**Supplementary Note: Side-chain mutations in a 64-residue minibinder against the antitermination protein NusG**

The most conspicuous residue at this site is a loop phenylalanine of the target, set among other aromatic and greasy side chains. The target is the antitermination protein NusG from a Bacteroidota bacterium, possibly a single domain of it.

Target sequence: MKTNILEQNLTNKPIVTSHIEKSEWFVFYVKSRTEFKAEQLLKRDGFISYLPVIKILKQWSDRKKWIEEPLFKSYIFVKVKRYQLYNVLQTPPIVTYVRFAGEPAIIHQRHIDLIKELIINKTKFELSTEIVKVGESIKIKSGPFKGQSGIVKELRGKKKLLISLESINFTLEIEL

Starting binder sequence: MPDFARDLFRNAAKVLESYAREHGDPDFRVLVFFLFRFGERLAEHGYDPRYVAYAFRRVLRRLQ

Folding the sequences together gives this model.
């Protein structure tokens, strides 16, 4: 599909304003395999930054070892005022900031917090252990879909739980 | 990667992108892009794809 790079535009000029400007989370592209270094240098330079990581278990000789990797390769979030974007670019190995429709890409604090929560809570999901039959309507008793109702459907020999998200007229399918 | 997890993310991303376009909120496009990548990374490392659906449910609640 599309690459990990949303848009790149290095011609954007800083905007200086006489008004109080709020800090926002901007998205910066960094060279692959330099994400941890970028975070280290950004913090040393006094910037508030966030590099989401995921822990993975890798086979290491005759035992397993937990390794941290960037969740989003080549991206890091930095919370700054808009006029500071060019200052962040002075931090190696920052390459550029991501743009959408000609404007710097912004992600709200509440979405940053959601990413953090999802990483922390990755193992808390549970479904009902009750036996379910095709055509049966069930209420999900635990996990991220707790309190939702779904209908068990069989498609191509596989049982699926369909959860209706009526507020946006959308149906989720989960293979059981 | 289970097919339904990939389909779930694709469908949720399309719904969120359409909602963001209709309401003129470019921040949802950035969120959707990273949520799609989040799901892909979890699937690569064997995480339960239903946890990925949890992530999208929380995002959808923010549409209110």
């Amino acid at each position: 599909m599309k690459t990990n790079i949303l848009e790149q535009n290095l011609t954007n000029k800083p905007i200086v304003t006489s008004h109080i400007e709020k800090s926002e989370w901007f998205v910066f592209y960094v060279k692959s395999r330099t994400e941890f270094k970028a975070e280290q240098l950004l913090k040393r330079d006094g910037f508030i930054s966030y590099l989401p990581v995921i822990k993975i278990l890798k086979q290491w000789s005759d035992r397993k070892k937990w390794i941290e990797e960037p969740l989003f390769k080549s991206y890091i979030f930095v919370k700054v005022k808009r006029y500071q974007l060019y200052n962040v670019l002075q931090t190696p190995p920052i390459v550029t900031y991501v743009r959408f429709a000609g404007e710097p890409a912004i992600i709200h604090q509440r979405h940053i917090d959601l990413i953090k929560e999802l990483i922390i809570n990755k193992t808390k999901f549970e479904l009902s252990t009750e036996i379910v039959k095709v055509g049966e309507s069930i209420k999900i008793k635990s996990g991220p879909f707790k309190g939702q109702s779904g209908i068990v459907k069989e498609l191509r020999g596989k049982k699926k739980l369909l959860i209706s998200l009526e507020s946006i007229n959308f149906t989720l399918e989960i293979e059981l | 990667m289970p097919d339904f997890a990939r389909d779930l993310f694709r469908n949720a991303a399309k719904v969120l992108e359409s909602y963001a376009r209709e309401h003129g909120d470019p921040d949802f496009r950035v969120l959707v892009f990273f949520l799609f990548r989040f799901g892909e990374r979890l699937a690569e490392h064997g995480y339960d794809p239903r946890y990925v659906a949890y992530a999208f449910r929380r995002v959808l609640r923010r549409l209110q």

That phenylalanine is F72. Y75 and F77 lie on neighbouring strand, F100 on another loop, and a helix running from R110 past L114, E117 and L118 completes much of the surface. No binding measurements enter this note: every structure and every effect was computed, and whether any design truly binds is unknown. Each trial was compared with the baseline, the best design so far, and its mutations were kept only if the prediction improved.

1. Trial 1 combined D to A at position 27, in the binder's second helix, with D to N at position 48, in a loop. The pair was predicted to be beneficial and became the baseline. The starting design had no reliable modelled placement, so the old contacts are unknown. Afterwards A27 rested against target H108, while N48 had no lasting contact. Both mutations removed a negative charge, which may have helped, but their shares cannot be separated.

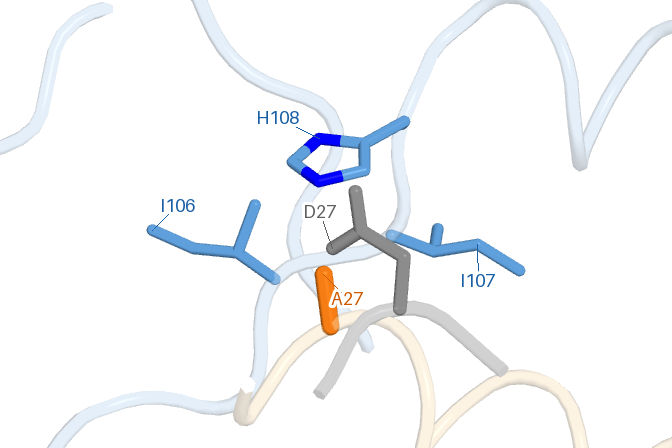
Close-up of D27A, with the old side chain in gray, the new one in orange and target residues I106, I107 and H108 in blue. Throughout, dashed lines are the polar contacts of just the one model drawn; the description keeps to bonds found in a majority of the models.

2. Trial 2 changed H to S at position 23, in the first helix. The variant came out ahead in the prediction and replaced the baseline. Neither side chain had a steady target contact, so the site itself explains nothing. The whole pose shifted: binder F4 met I174 and F56 met L165, while Y51 lost a side-chain hydrogen bond to the backbone of K122.

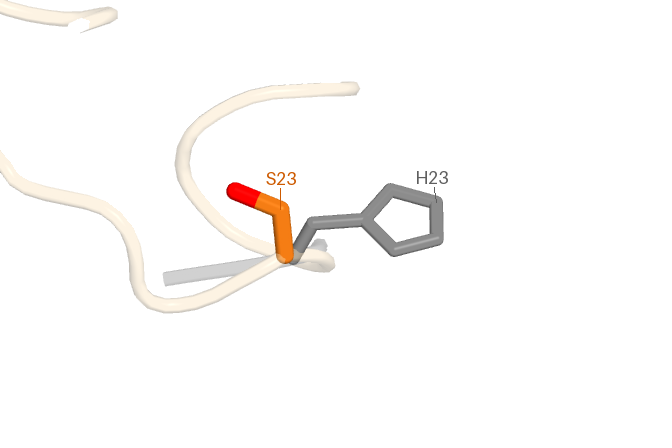
Close-up of H23S, where no target residue is close enough to be drawn.

3. Trial 3 changed R to S at position 62, in the third helix. It scored above the baseline and was carried forward. R62 had lain against target L114; the smaller S62 made only slight contact with H111 and L114. The pose moved again, bringing F4 to E175, L8 to I174 and R50 to V132, while N48 left F125. The gain may lie in this rearrangement, since the local contact shrank.

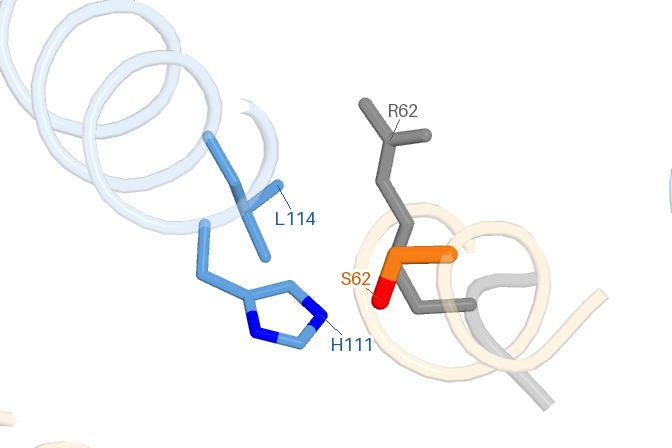
Close-up of R62S, with the old binder laid onto the new pose and target residues H111 and L114 drawn.

4. Trial 4 joined A to P at position 27 with F to E at position 28, both in the second helix. Together they were predicted to be strongly deleterious, and the baseline stood. A27 had touched H108 and F28 had touched H111; the variant had no trustworthy pose in which to look for either contact. Putting a charge in place of a greasy ring is a plausible cause, but the proline could equally be to blame.

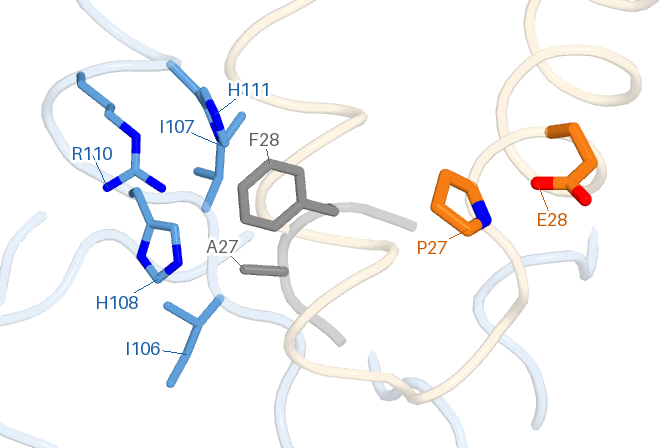
Close-up of F28E and A27P, with the variant laid onto the earlier design's pose and target residues I106, I107, H108, R110 and H111 drawn.

5. Trial 5 changed R to K at position 29, in the second helix. The prediction was neutral, and the baseline kept its arginine. Both side chains lay against target F100, and both are long and positively charged, which probably explains the small effect. Elsewhere N48 regained F125, while L8 and V52 lost I174.

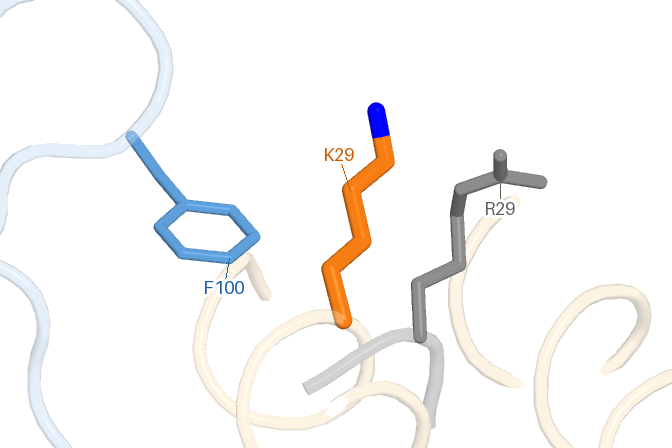
Close-up of R29K beside target residue F100.

6. Trial 6 changed R to N at position 58, in the third helix. This was expected to reduce affinity greatly, and it was not kept. R58 had formed a salt bridge with target E117 and lain against L114, E117 and L118; N58 kept only L118. Losing the charge pair is the likeliest reason, since asparagine is shorter and neutral. D25 also lost H108, and N48 exchanged a hydrogen bond to the backbone of F125 for simple contact.

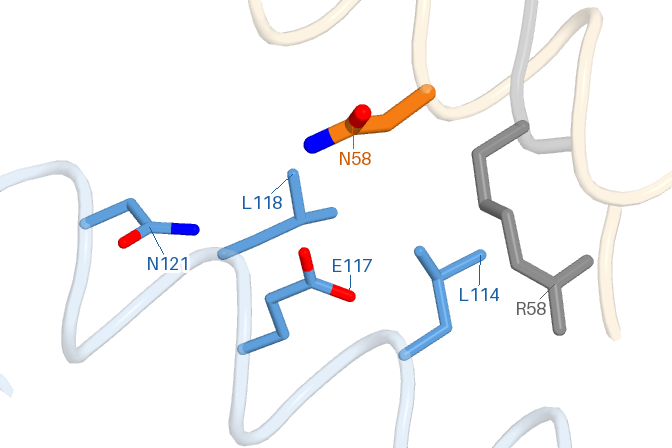
Close-up of R58N, with target residues L114, E117, L118 and N121 drawn.

7. Trial 7 changed F to V at position 4, in the first helix. It scored level with the baseline, which was retained. F4 had touched target E173, I174 and E175, whereas V4 reached only E175. F56 gained F170, which may have offset part of the loss.

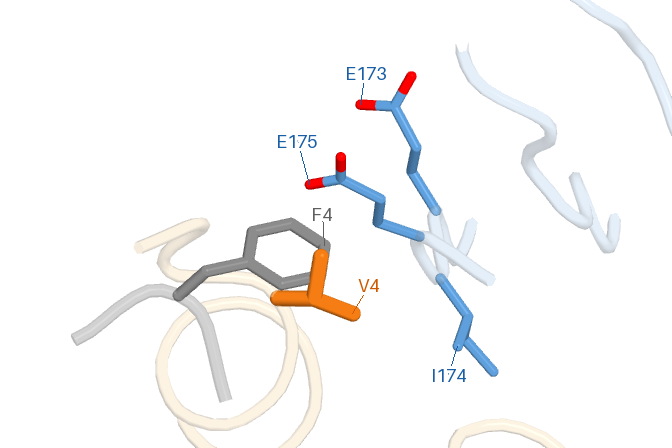
Close-up of F4V, with target residues E173, I174 and E175 drawn.

8. Trial 8 changed V to F at position 15, in the first helix. No real change was predicted, so valine stayed. V15 had met target I168 and F170; the larger F15 met I140, L165 and F170. One greasy contact set replaced another, which fits a neutral result. Around it, F38 gained I119 and the backbone of S62 hydrogen-bonded to R110, but D25 lost H108, R50 lost E130 and Y51 lost L118.

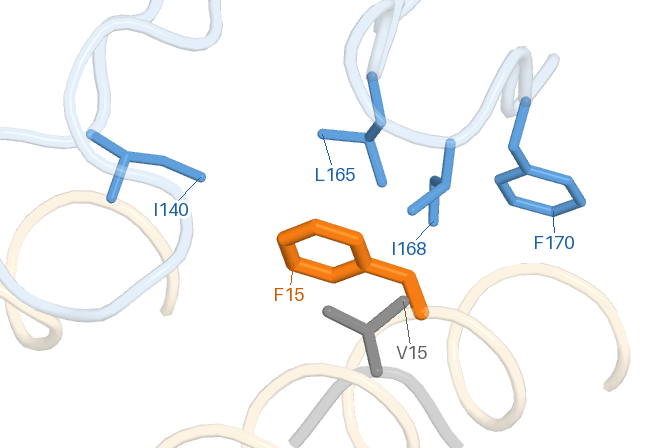
Close-up of V15F, with target residues I140, L165, I168 and F170 drawn.

9. Trial 9 changed F to L at position 28, in the second helix. The mutation was predicted to stabilize the complex and entered the baseline. F28 had lain against target H111, while L28 made only slight contact there. F4 also lost E175, L8 lost I174 and N11 lost F170. The contacts therefore do not explain the gain.

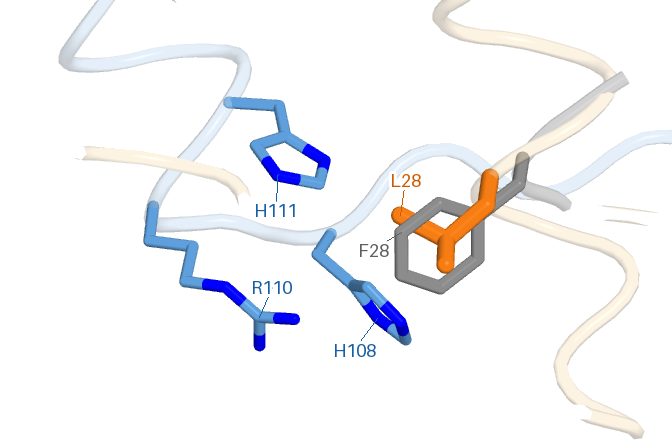
Close-up of F28L, with target residues H108, R110 and H111 drawn.

10. Trial 10 changed V to L at position 52, in the third helix. It came out behind in the prediction and was dropped. V52 had no steady target contact, whereas L52 reached I174, and R50 gained E130. Added contact thus accompanied a poorer result, for which the contacts give no reason.

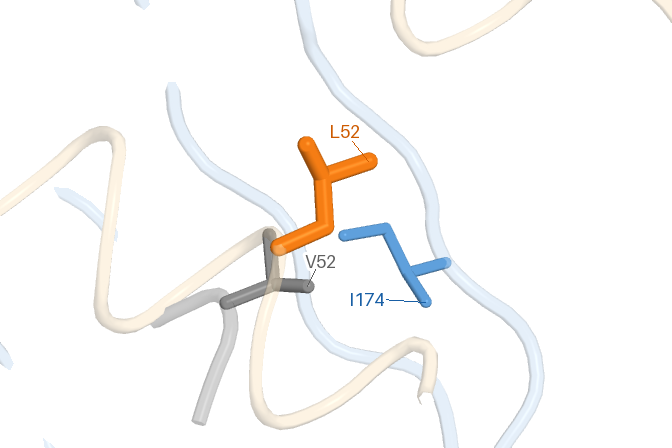
Close-up of V52L beside target residue I174.

11. Trial 11 changed L to Y at position 31, in the second helix. It was predicted to be deleterious, and leucine remained in the baseline. L31 had lain against target H111; Y31 touched I107, H111 and L114. F38 gained F72, Y54 gained L118 and F56 gained L172, but F33 lost F100. The bulkier, more polar ring may have disturbed its surroundings, at a cost its own contacts do not show.

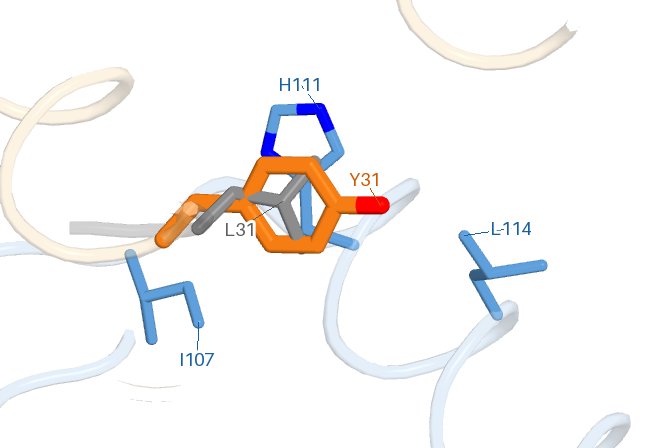
Close-up of L31Y, with target residues I107, H111 and L114 drawn.

12. Trial 12 changed D to R at position 25, in a loop. The variant scored far below the baseline and was rejected. D25 had both touched and hydrogen-bonded to target H108; R25 had no steady contact. Loss of that polar partnership is the likely cause. A new contact between P49 and L176 did not make up for it.

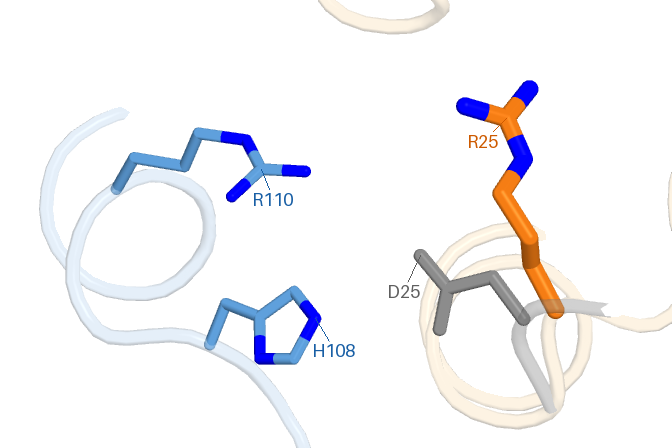
Close-up of D25R, with target residues H108 and R110 drawn.

13. Trial 13 paired L to Y at position 31 with G to V at position 46, in a loop. The pair was predicted to destabilize the complex severely and was discarded. Y31 kept H111, G46's slight contact with K122 vanished, the pose shifted and F33 lost F100. L31Y alone had cost less, so G46V probably added harm, perhaps because valine restricts a backbone that glycine leaves flexible.

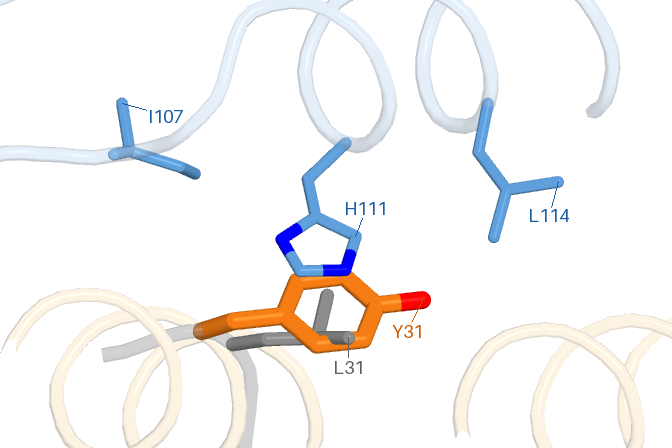
Close-up of L31Y from the paired variant, with target residues I107, H111 and L114 drawn.

14. Trial 14 changed V to E at position 15, in the first helix. A large loss was predicted, and valine stayed. V15 had only grazed target S167, and E15 only grazed I168, though the pose shifted and F38 gained F72. A charge in a largely greasy setting is a plausible cause, consistent with the neutral result for phenylalanine here.

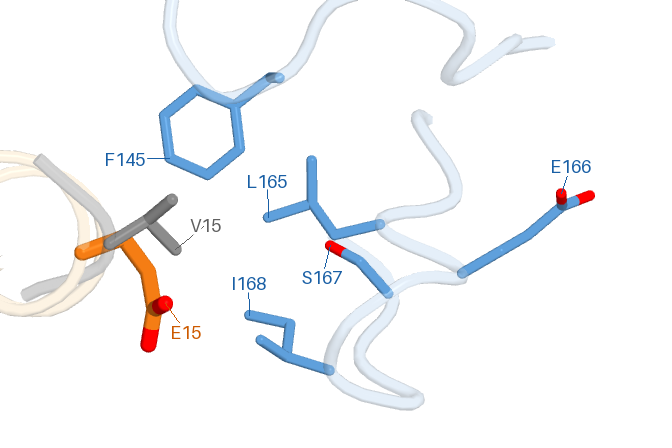
Close-up of V15E, with target residues F145, L165, E166, S167 and I168 drawn.

15. Trial 15 paired P to R at position 26 with L to Y at position 31, both in the second helix. It was expected to reduce affinity, leaving the baseline unchanged. P26 had no steady contact; R26 lightly met F100, A101 and E103. Y31 touched I107 and H111, but F33 lost F100 and N48 lost its hydrogen bond to the backbone of F125. L31Y was unfavorable alone, so the effect of P26R remains unresolved.

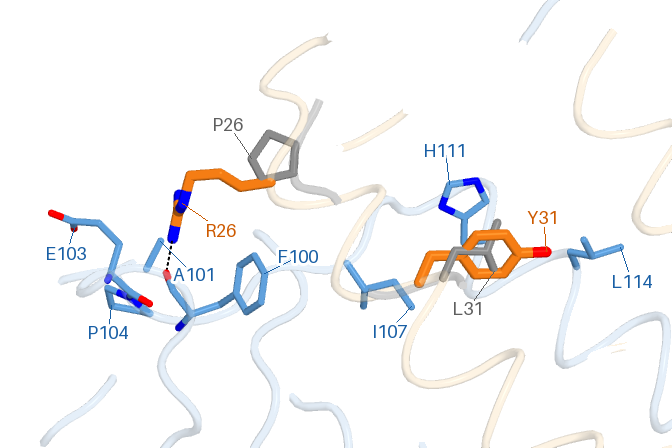
Close-up of L31Y and P26R, with target residues F100, A101, E103, P104, I107, H111 and L114 drawn.

16. Trial 16 changed R to K at position 41, in the second helix. It scored below the baseline and was not adopted. R41 had a salt bridge with target E69, hydrogen bonds to the backbone of P70 and L71, and contact with L71 and K73. K41 kept the salt bridge, the P70 bond and L71, and added I54, but lost the L71 bond. Arginine's greater hydrogen-bonding capacity probably matters here, even with the like charge of K73 nearby.

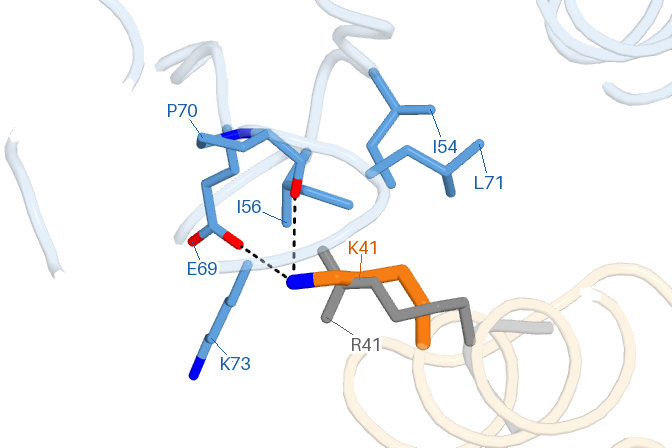
Close-up of R41K, with target residues I54, I56, E69, P70, L71 and K73 drawn.

The best design overall was the baseline set in trial 9, carrying D27A, D48N, H23S, R62S and F28L. It was predicted to be far better than the start, with a confident modelled interface.

Final binder sequence: MPDFARDLFRNAAKVLESYARESGDPALRVLVFFLFRFGERLAEHGYNPRYVAYAFRRVLRSLQ

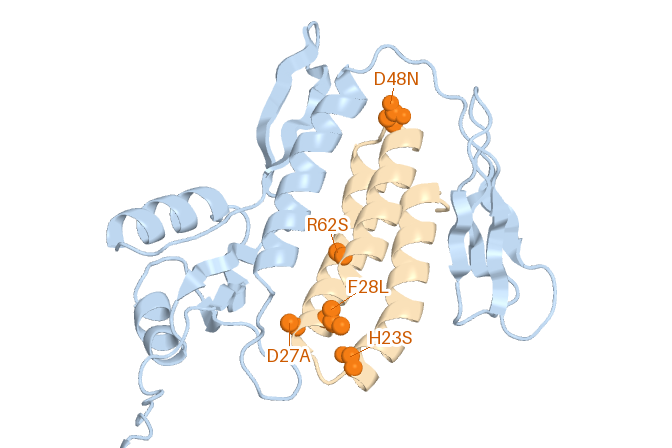
The whole final complex, with the target in pale blue, the binder in pale orange and the side chains that differ from the start shown as orange spheres.

**What this target wants from a binder**

The predictions favor a second helix that sets greasy and aromatic side chains against the target's aromatic patch. In the final model F33 meets Y75 and F100, F34 meets V27, F72, Y75 and F77, and F38 meets L71 and L118; none of these three was mutated. Leucine is favored over tyrosine at position 31, against H111, and over phenylalanine at position 28.

Charged and polar positions call for closer matching. Position 58 favors arginine, paired with E117, and position 41 favors arginine over lysine, beside E69 and the backbone of P70 and L71. Position 25 favors aspartate, facing H108. Position 29 tolerates either arginine or lysine against F100. Y51 and Y54 add modelled hydrogen bonds to the L118 backbone and to E117 and N121, though neither was tested.

At the edge, position 4 accepts phenylalanine or valine, and position 15 accepts either of them but not glutamate. Valine at position 46 is best avoided, as are proline at 27 and glutamate at 28 together, though these warnings rest on paired mutations. Finally, extra contacts are a poor guide by themselves: V52L and L31Y both gained them and were still predicted to be worse.